An arginine stands on a helix beside an exposed strand edge, offering a binder both positive charge and hydrogen bonds. It belongs to our target, the rhamnosyl O-methyltransferase of Planctomycetales bacterium 4484_123.

Here is the target's sequence: MARRRRRRSRADRAAAAACDAFERWAARYFGDVLRRKVPVHYVDGRPRTLRHVWADGFCPVIYQHRDEAEAFLAVLLGRGLTGTAVEIGLERGGGHMLLRQVCRKVISVERCTYKLLAFARLAPADGRSILICGDSAQRRTVLAVERAAAGPADVLFIDGDHGYQAVRSDYFLYRHLVRPGGVVAFHDTAGRSAEHRDIGILLAQLRRGELDGRRHELCDIVLTGTGVSYEIVTGAEGPEA

And here is our starting minibinder, 68 residues long: MKKVELMIMILDDNLKVTKVGKDSILVYDKKTKKSEIVTLPVDISEPELTVEEEDGGSIYTIRNIKKD

The two are predicted to dock like this:
Amino acid sequence: MARRRRRRSRADRAAAAACDAFERWAARYFGDVLRRKVPVHYVDGRPRTLRHVWADGFCPVIYQHRDEAEAFLAVLLGRGLTGTAVEIGLERGGGHMLLRQVCRKVISVERCTYKLLAFARLAPADGRSILICGDSAQRRTVLAVERAAAGPADVLFIDGDHGYQAVRSDYFLYRHLVRPGGVVAFHDTAGRSAEHRDIGILLAQLRRGELDGRRHELCDIVLTGTGVSYEIVTGAEGPEA
Amino acid sequence: MKKVELMIMILDDNLKVTKVGKDSILVYDKKTKKSEIVTLPVDISEPELTVEEEDGGSIYTIRNIKKD
Repeated sequence: MARRRRRRSRADRAAAAACDAFERWAARYFGDVLRRKVPVHYVDGRPRTLRHVWADGFCPVIYQHRDEAEAFLAVLLGRGLTGTAVEIGLERGGGHMLLRQVCRKVISVERCTYKLLAFARLAPADGRSILICGDSAQRRTVLAVERAAAGPADVLFIDGDHGYQAVRSDYFLYRHLVRPGGVVAFHDTAGRSAEHRDIGILLAQLRRGELDGRRHELCDIVLTGTGVSYEIVTGAEGPEA
Repeated sequence: MKKVELMIMILDDNLKVTKVGKDSILVYDKKTKKSEIVTLPVDISEPELTVEEEDGGSIYTIRNIKKD
């Protein structure tokens, strides 16, 4: 039935190399965190030791599975989307550092001061990271991201609060930042919790044209993790009125 | 020549950010009345703290500038 394997593209190889680089960064930070006892992870207000890079293990650096991350990075690389990325939701900084492997500049928004400042102690000081502590739903946060981007973004990655109103707010407030041909992506689109189901409801409404008067074509990357879904921006996007 | 090596913006009306020493900031939470000192990454010049008022709030921007 399956007579030959699919050949890996240049983008697939570059995405794998990017994930390898991300793993090397995470491994160095594990060593430094353990040796210096720097808190980079909290559970129930208590520091926990990070144990795994990817979400297929306990206490990961990043809440993604590698196969889905590779597939998503391959989409970016195959489309030449390597400029500015905007990430909503920082957590431990894993997503920020993953995007840095393919994008020249990454702007992350995180409302939780503690999470942002913990990552700021570990962030590379090379001019490619901008960390914004703020509520993504506030207009001043949107304006700060616009100023920080200083032009169109190639990628918007929505990975903050997964409630329906929060994801809808993040999408409609920030999608105008992305250039035509760029990507707007959502994490946890195949998650099974009640809150993760809310993301699926939003995406179904977008596909049906129920929110802004046009049907959206969304691609799904669902492999071993909780899924990433994305759209390619087809024209100028404005904030929802 | 000056470079921005890491930019951190803090957009929260409950927080007050103060430069303390040459490589650290104090972040005070007015609601909880707790504070935290954050040491910026190694190999930095003195950070520049600016405060801007926009849309009825305050934006604290911390820039790390490295001299040649």

All structures and binding effects here are model predictions, and experiments might tell a different story.

That arginine is Arg140. The binder's first strand pairs with the target's backbone at Leu131 and Cys133, while its other strands reach the target helix carrying Leu117 and Arg121. Each candidate comes from the best design so far, the parent. Changed residues are always the binder's, and the residues they touch are the target's.

We begin with isoleucine 8 to tryptophan, isoleucine 10 to phenylalanine and glycine 57 to aspartate. The isoleucines rest on Ala120 and Cys133 respectively, and the glycine grazes Arg140. The predicted effect on binding: a large impairment. The rings add contacts with Leu131, Leu116 and Leu117, and the aspartate pairs with Arg140, but the binder shifts and loses contacts at Ala125, Asp126 and Ser129. The added bulk probably displaces the strand.

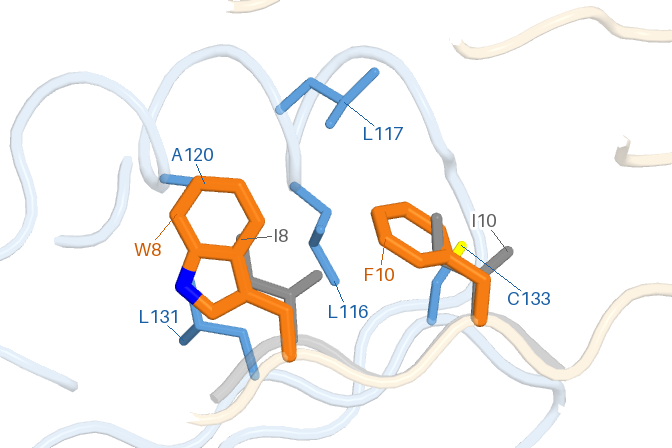
Isoleucine 8 to tryptophan and isoleucine 10 to phenylalanine, old side chains gray and new orange, with target Leu116, Leu117, Ala120, Leu131 and Cys133 in blue. Here and below, any dashes link polar atoms that lie close in one sampled model; the text follows the consensus of the predictions, so the two can differ.

Next come leucine 6 to methionine and leucine 11 to proline. Leu6 touches Ser129 and Leu131; Leu11 sits against Ile132, Arg140 and Thr141 and bonds to the Cys133 backbone. Against the target, this form is predicted to perform far worse than the parent. No reliable pose emerges, but proline lacks an amide hydrogen and may disrupt the backbone pairing.

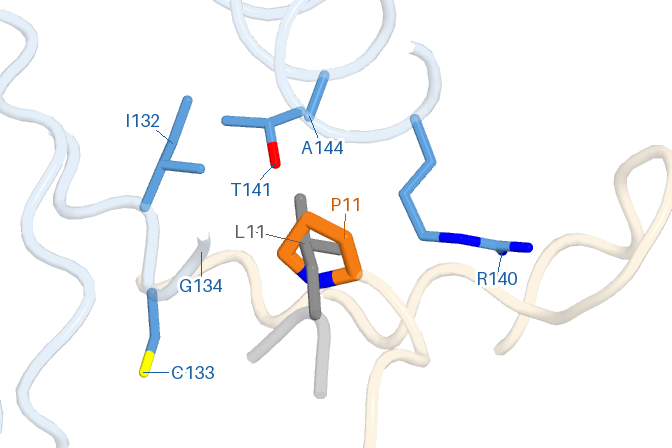
Leucine 11 to proline, with target Ile132, Cys133, Arg140 and Thr141.

Now take methionine 7 to glutamate, aspartate 29 to asparagine and asparagine 64 to isoleucine. Only Met7 has steady contacts, lying on Ile130 and bonding to the Leu131 backbone. These changes are expected to improve binding, and we keep all three. Glu7 retains both contacts and adds a backbone bond to Ser129, though binder Leu6 leaves Leu131. Longer strand pairing may help, but no change can claim the credit alone.

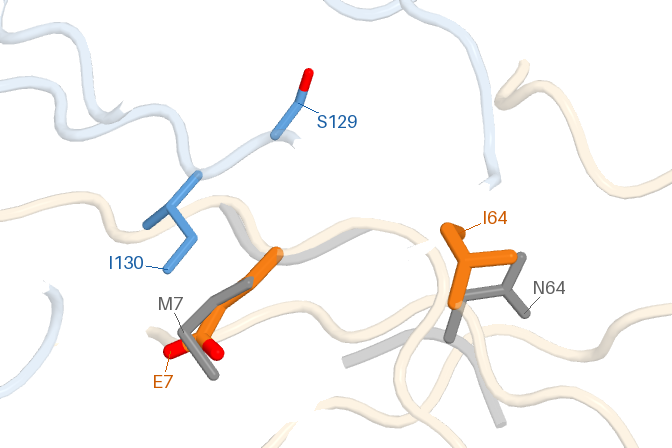
Methionine 7 to glutamate and asparagine 64 to isoleucine, with target Ser129 and Ile130.

Consider glutamate 5 to phenylalanine, leucine 6 to threonine and leucine 15 to threonine. Glu5 touches Ala125 and pairs with the backbone of Asp126 and Gly127; Leu6 now covers Ala123, Ala125 and Ser129; Leu15 meets Thr113. Following these changes, the model says, the target will be bound far worse than by the parent. Phe5 keeps only the Gly127 bond, Thr6 turns to Pro124 and Leu131, and Thr15 hardly reaches Thr113. Bonds to target Arg121 also vanish. A loosened hold on the target's loop is one plausible cause.

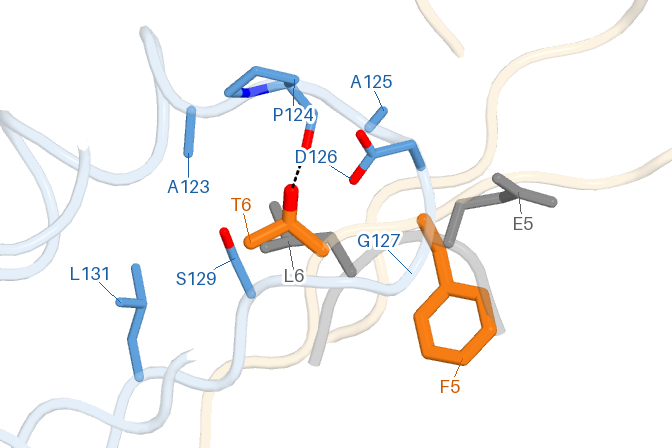
Glutamate 5 to phenylalanine and leucine 6 to threonine, with target Ala123 through Gly127, Ser129 and Leu131.

Another candidate combines valine 4 to leucine, glutamate 5 to tyrosine and methionine 9 to glutamine. Val4 skims Gly127, Glu5 holds that same loop, and Met9 lies against Ile132 and Ala144. Its computed binding is weaker than the parent's. Leu4 remains peripheral and Tyr5 preserves the loop contacts, while Gln9 loses Ala144. That lost packing may contribute, though the cause is not isolated.

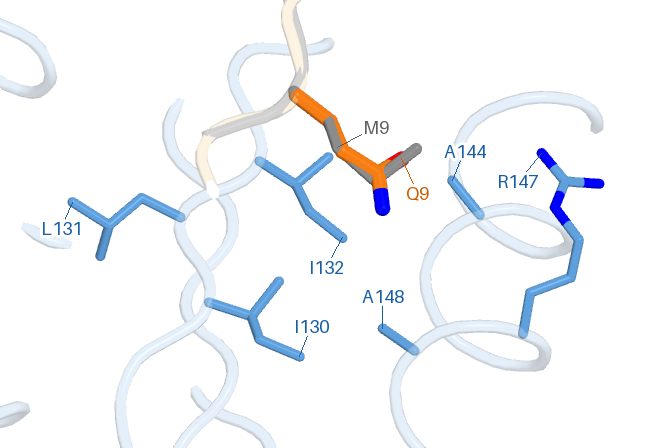
Methionine 9 to glutamine, with target Ile132, Ala144 and Arg147.

We build glutamate 5 to alanine, leucine 6 to isoleucine and glutamate 54 to tryptophan into the parent. The first two sit on the Ala125 loop, and Glu54 forms a salt bridge with Arg140. Toward the target, this is the weaker predicted binder. Trp54 spreads over Arg140, Leu143, Ala144 and Arg147, Ala5 keeps its contacts, and Ile6 trades Ser129 for Pro124. Losing the Arg140 bridge, along with contacts at Leu117 and Arg121, may outweigh the gains.

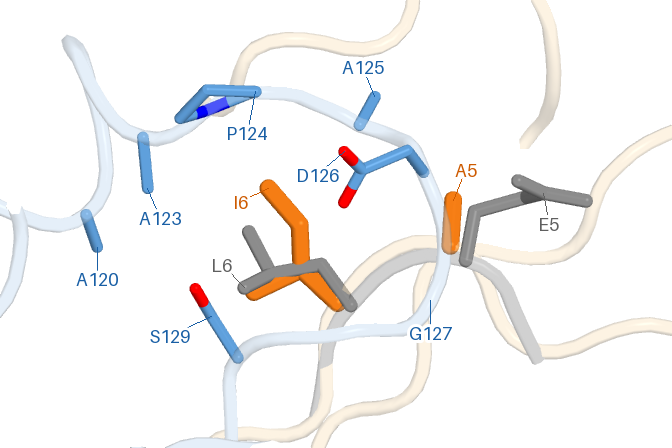
Leucine 6 to isoleucine and glutamate 5 to alanine, with target Ala123 through Gly127 and Ser129.

What about threonine 39 to alanine, where the threonine just brushes Arg121? The prediction: probably a wash, so the parent stays. Alanine brushes it too, suggesting that this side chain contributes little.

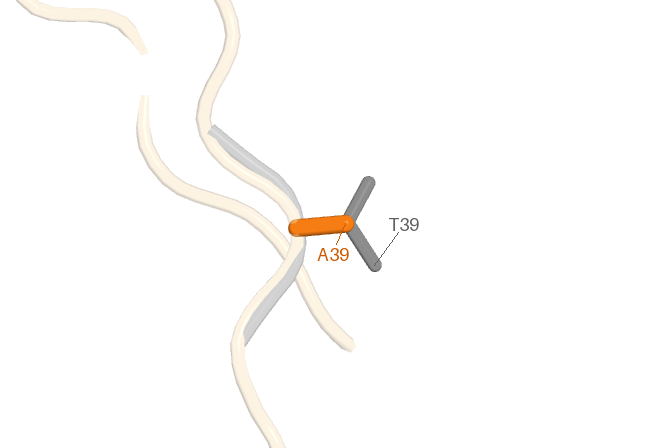
Threonine 39 to alanine, with no target residue near enough to draw.

Tyrosine 60 to histidine alters a residue with no lasting target contact. In the model, this form performs better than the parent and replaces it. Histidine makes no steady contact either. Elsewhere, binder Leu11 settles back onto Ile132 and Thr141, and binder Leu40 meets Ala120, so the benefit may be indirect.

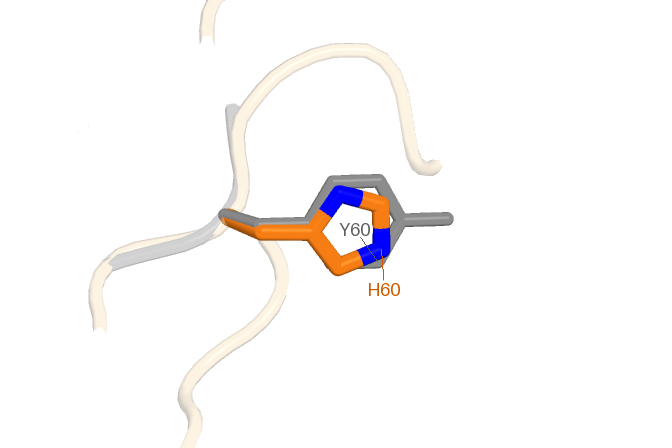
Tyrosine 60 to histidine, with no target residue within drawing range.

Now we try glutamate 5 to leucine, methionine 9 to glutamate and glutamate 36 to lysine. The old side chains meet the Ala125 loop, the Ile132 and Ala144 patch, and Arg121, respectively. The set is expected to leave binding about as it is, and is not kept. Backbone bonds survive, Lys36 loses the Arg121 salt bridge, and Glu9 exchanges its packing for a bridge to Arg147. Gains and losses perhaps cancel.

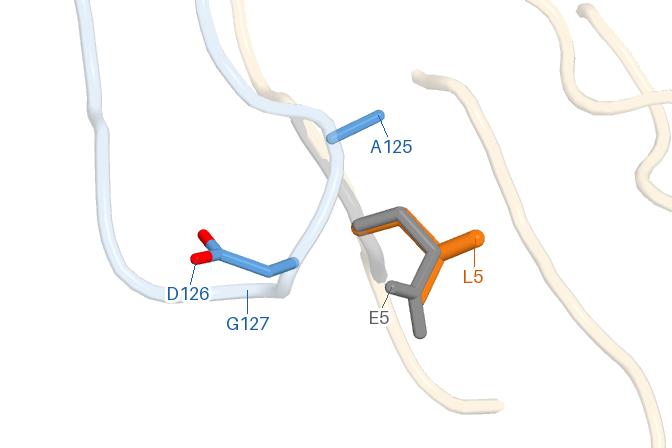
Glutamate 5 to leucine, with target Ala125, Asp126 and Gly127.

Then come glutamate 7 to isoleucine, isoleucine 8 to tryptophan and proline 41 to phenylalanine, at residues resting on Ile130, Leu131 and Arg121 respectively. After these changes, the target is predicted to be bound far worse than by the parent. The model cannot place this binder with confidence. Crowding is a reasonable guess, since both candidates carrying Trp8 fare badly.

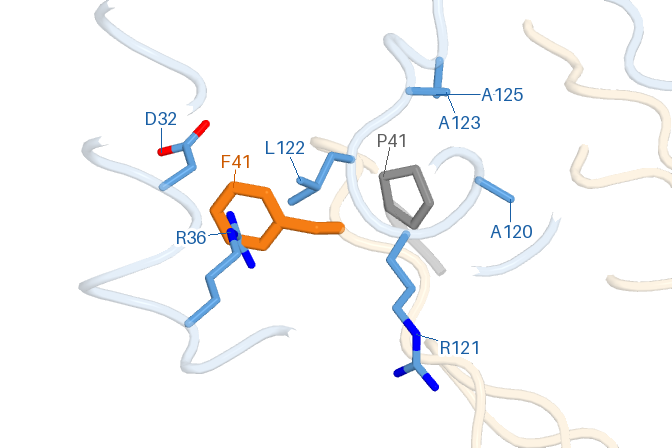
Proline 41 to phenylalanine, overlaid on the parent's pose, with target Arg36, Ala120, Arg121 and Leu122.

Take aspartate 13 to glutamate with serine 45 to aspartate. Asp13 forms a salt bridge with Arg140, while Ser45 has no regular partner. This candidate's modelled binding is stronger than the parent's, and both changes go forward. Glu13 only grazes Arg140, which now hydrogen bonds to binder Ser58, and Asp45 stays unengaged. The contacts do not clearly explain the gain.

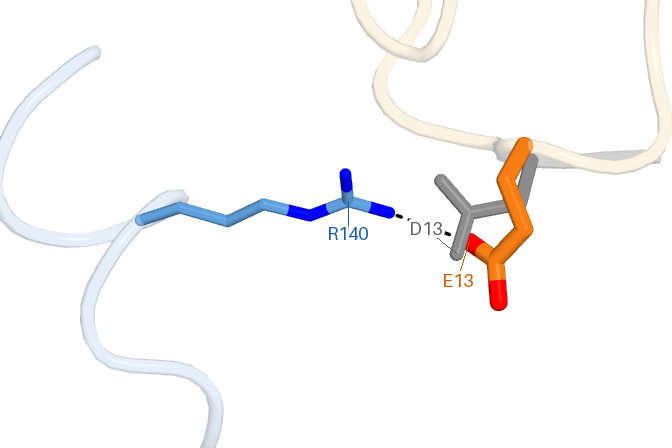
Aspartate 13 to glutamate, with target Arg140.

From that parent we make isoleucine 25 to valine, proline 47 to glutamine and aspartate 68 to glutamate. Of these, only Ile25 reaches the target, faintly, at Leu117. The result is the stronger predicted binder, and becomes the parent. Val25 and Glu68 make no steady contact, but Gln47 hydrogen bonds to the Ala125 backbone, and binder Ile64 leans on the same alanine. Glutamine supplies a donor that proline lacks, which may help secure the loop.

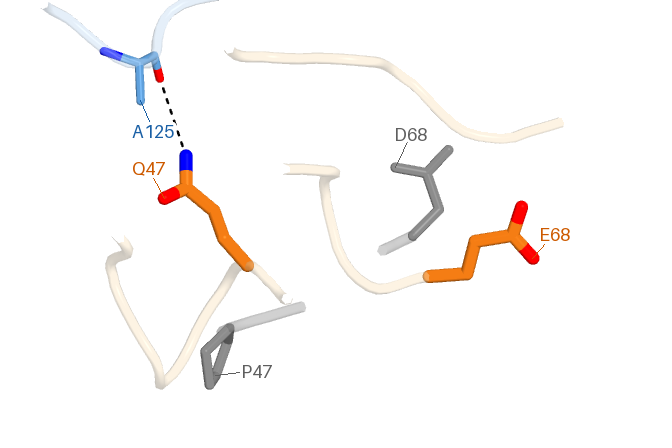
Proline 47 to glutamine and aspartate 68 to glutamate, with target Ala125.

Leucine 15 to valine and serine 58 to glutamate alter the packing against Thr113 and the hydrogen bond to Arg140. The computed verdict: probably no real difference, and we keep the parent. Glu58 forms a salt bridge with Arg140 while the shorter valine nearly loses Thr113, possibly an even trade.

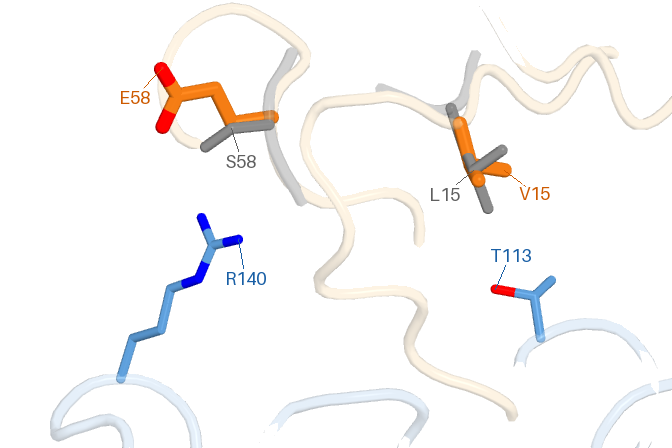
Serine 58 to glutamate and leucine 15 to valine, with target Thr113 and Arg140.

Glutamate 7 to tyrosine changes a residue that lies on Ile130 and bonds to the Leu131 backbone. Against the target, this form is modelled as performing far worse than the parent. Tyrosine keeps both interactions, so contacts do not explain the drop. The ring may be too bulky here, or the lost charge may matter.

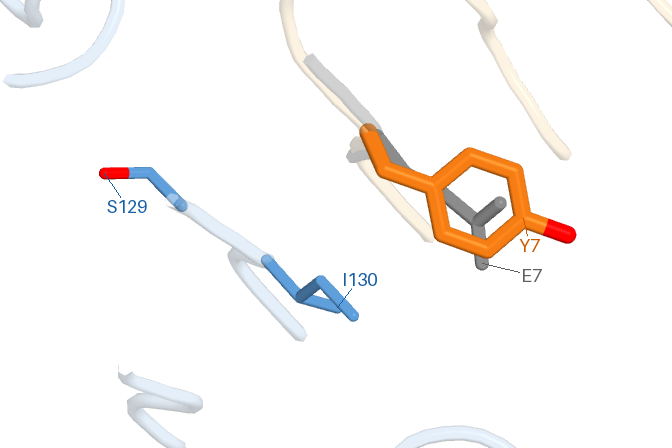
Glutamate 7 to tyrosine, with target Ser129 and Ile130.

Valine 4 to alanine trims a residue that only skims Gly127. It is expected to leave binding essentially unchanged, so the parent stands. Alanine skims the same glycine, consistent with a position on the fringe.

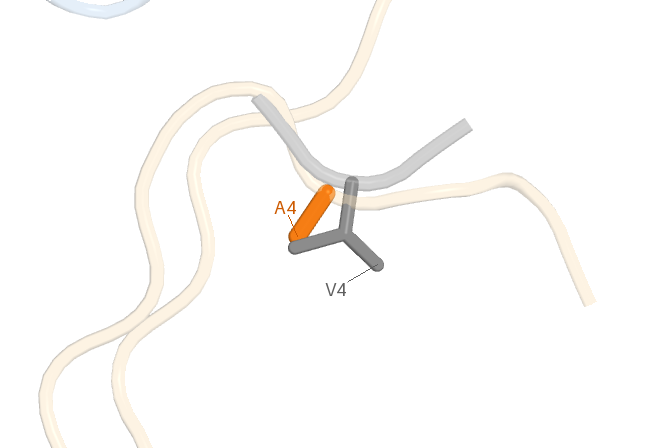
Valine 4 to alanine, with no target residue close enough to show.

Threonine 39 to aspartate puts a charge where the threonine lightly touches Arg36 and Arg121. Following this change, the target is predicted to be bound about as well as by the parent, which we retain. Binder Glu7 regains a backbone bond to Ser129, but Asp39 merely brushes Arg121, apparently too loosely for a salt bridge.

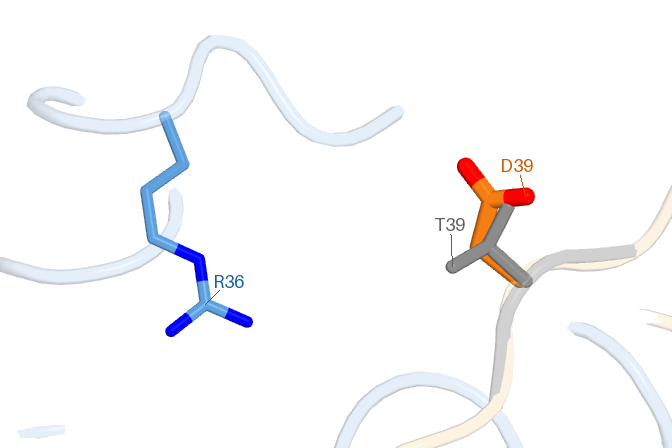
Threonine 39 to aspartate, with target Arg36.

The best design overall therefore carries Glu7, Glu13, Val25, Asn29, Asp45, Gln47, His60, Ile64 and Glu68. It is predicted to bind far better than the start, through a confidently modelled interface.

Here is its sequence: MKKVELEIMILDENLKVTKVGKDSVLVYNKKTKKSEIVTLPVDIDEQELTVEEEDGGSIHTIRIIKKE

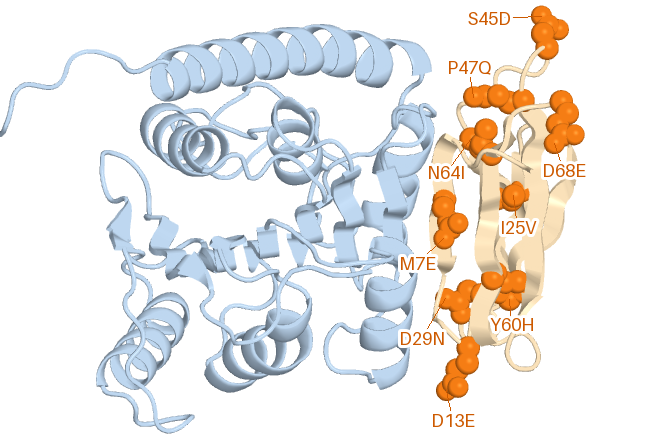
The whole final complex, target pale blue and binder pale orange, with side chains that differ from the start as orange spheres.

So what does this target want? The predictions favor a binder whose residues 5 to 11 pair with the target's backbone at Asp126, Gly127, Leu131 and Cys133. Along that stretch they favor nonaromatic, hydrophobic side chains at 6, 8, 9 and 11, with glutamate at 7. Around it, they favor a hydrogen bond donor at 47 and a hydrophobic residue at 64 for the target's Ala125, and acidic or polar partners at 36, 54 and 58 for its Arg121, Arg147 and Arg140. Binder positions 4 and 39 look tolerant.

They argue against tyrosine at 7 and, less firmly because those changes come in groups, against tryptophan at 8, proline at 11 and replacing Leu6. Above all, they favor keeping the strand seated over adding bulk to gain contacts.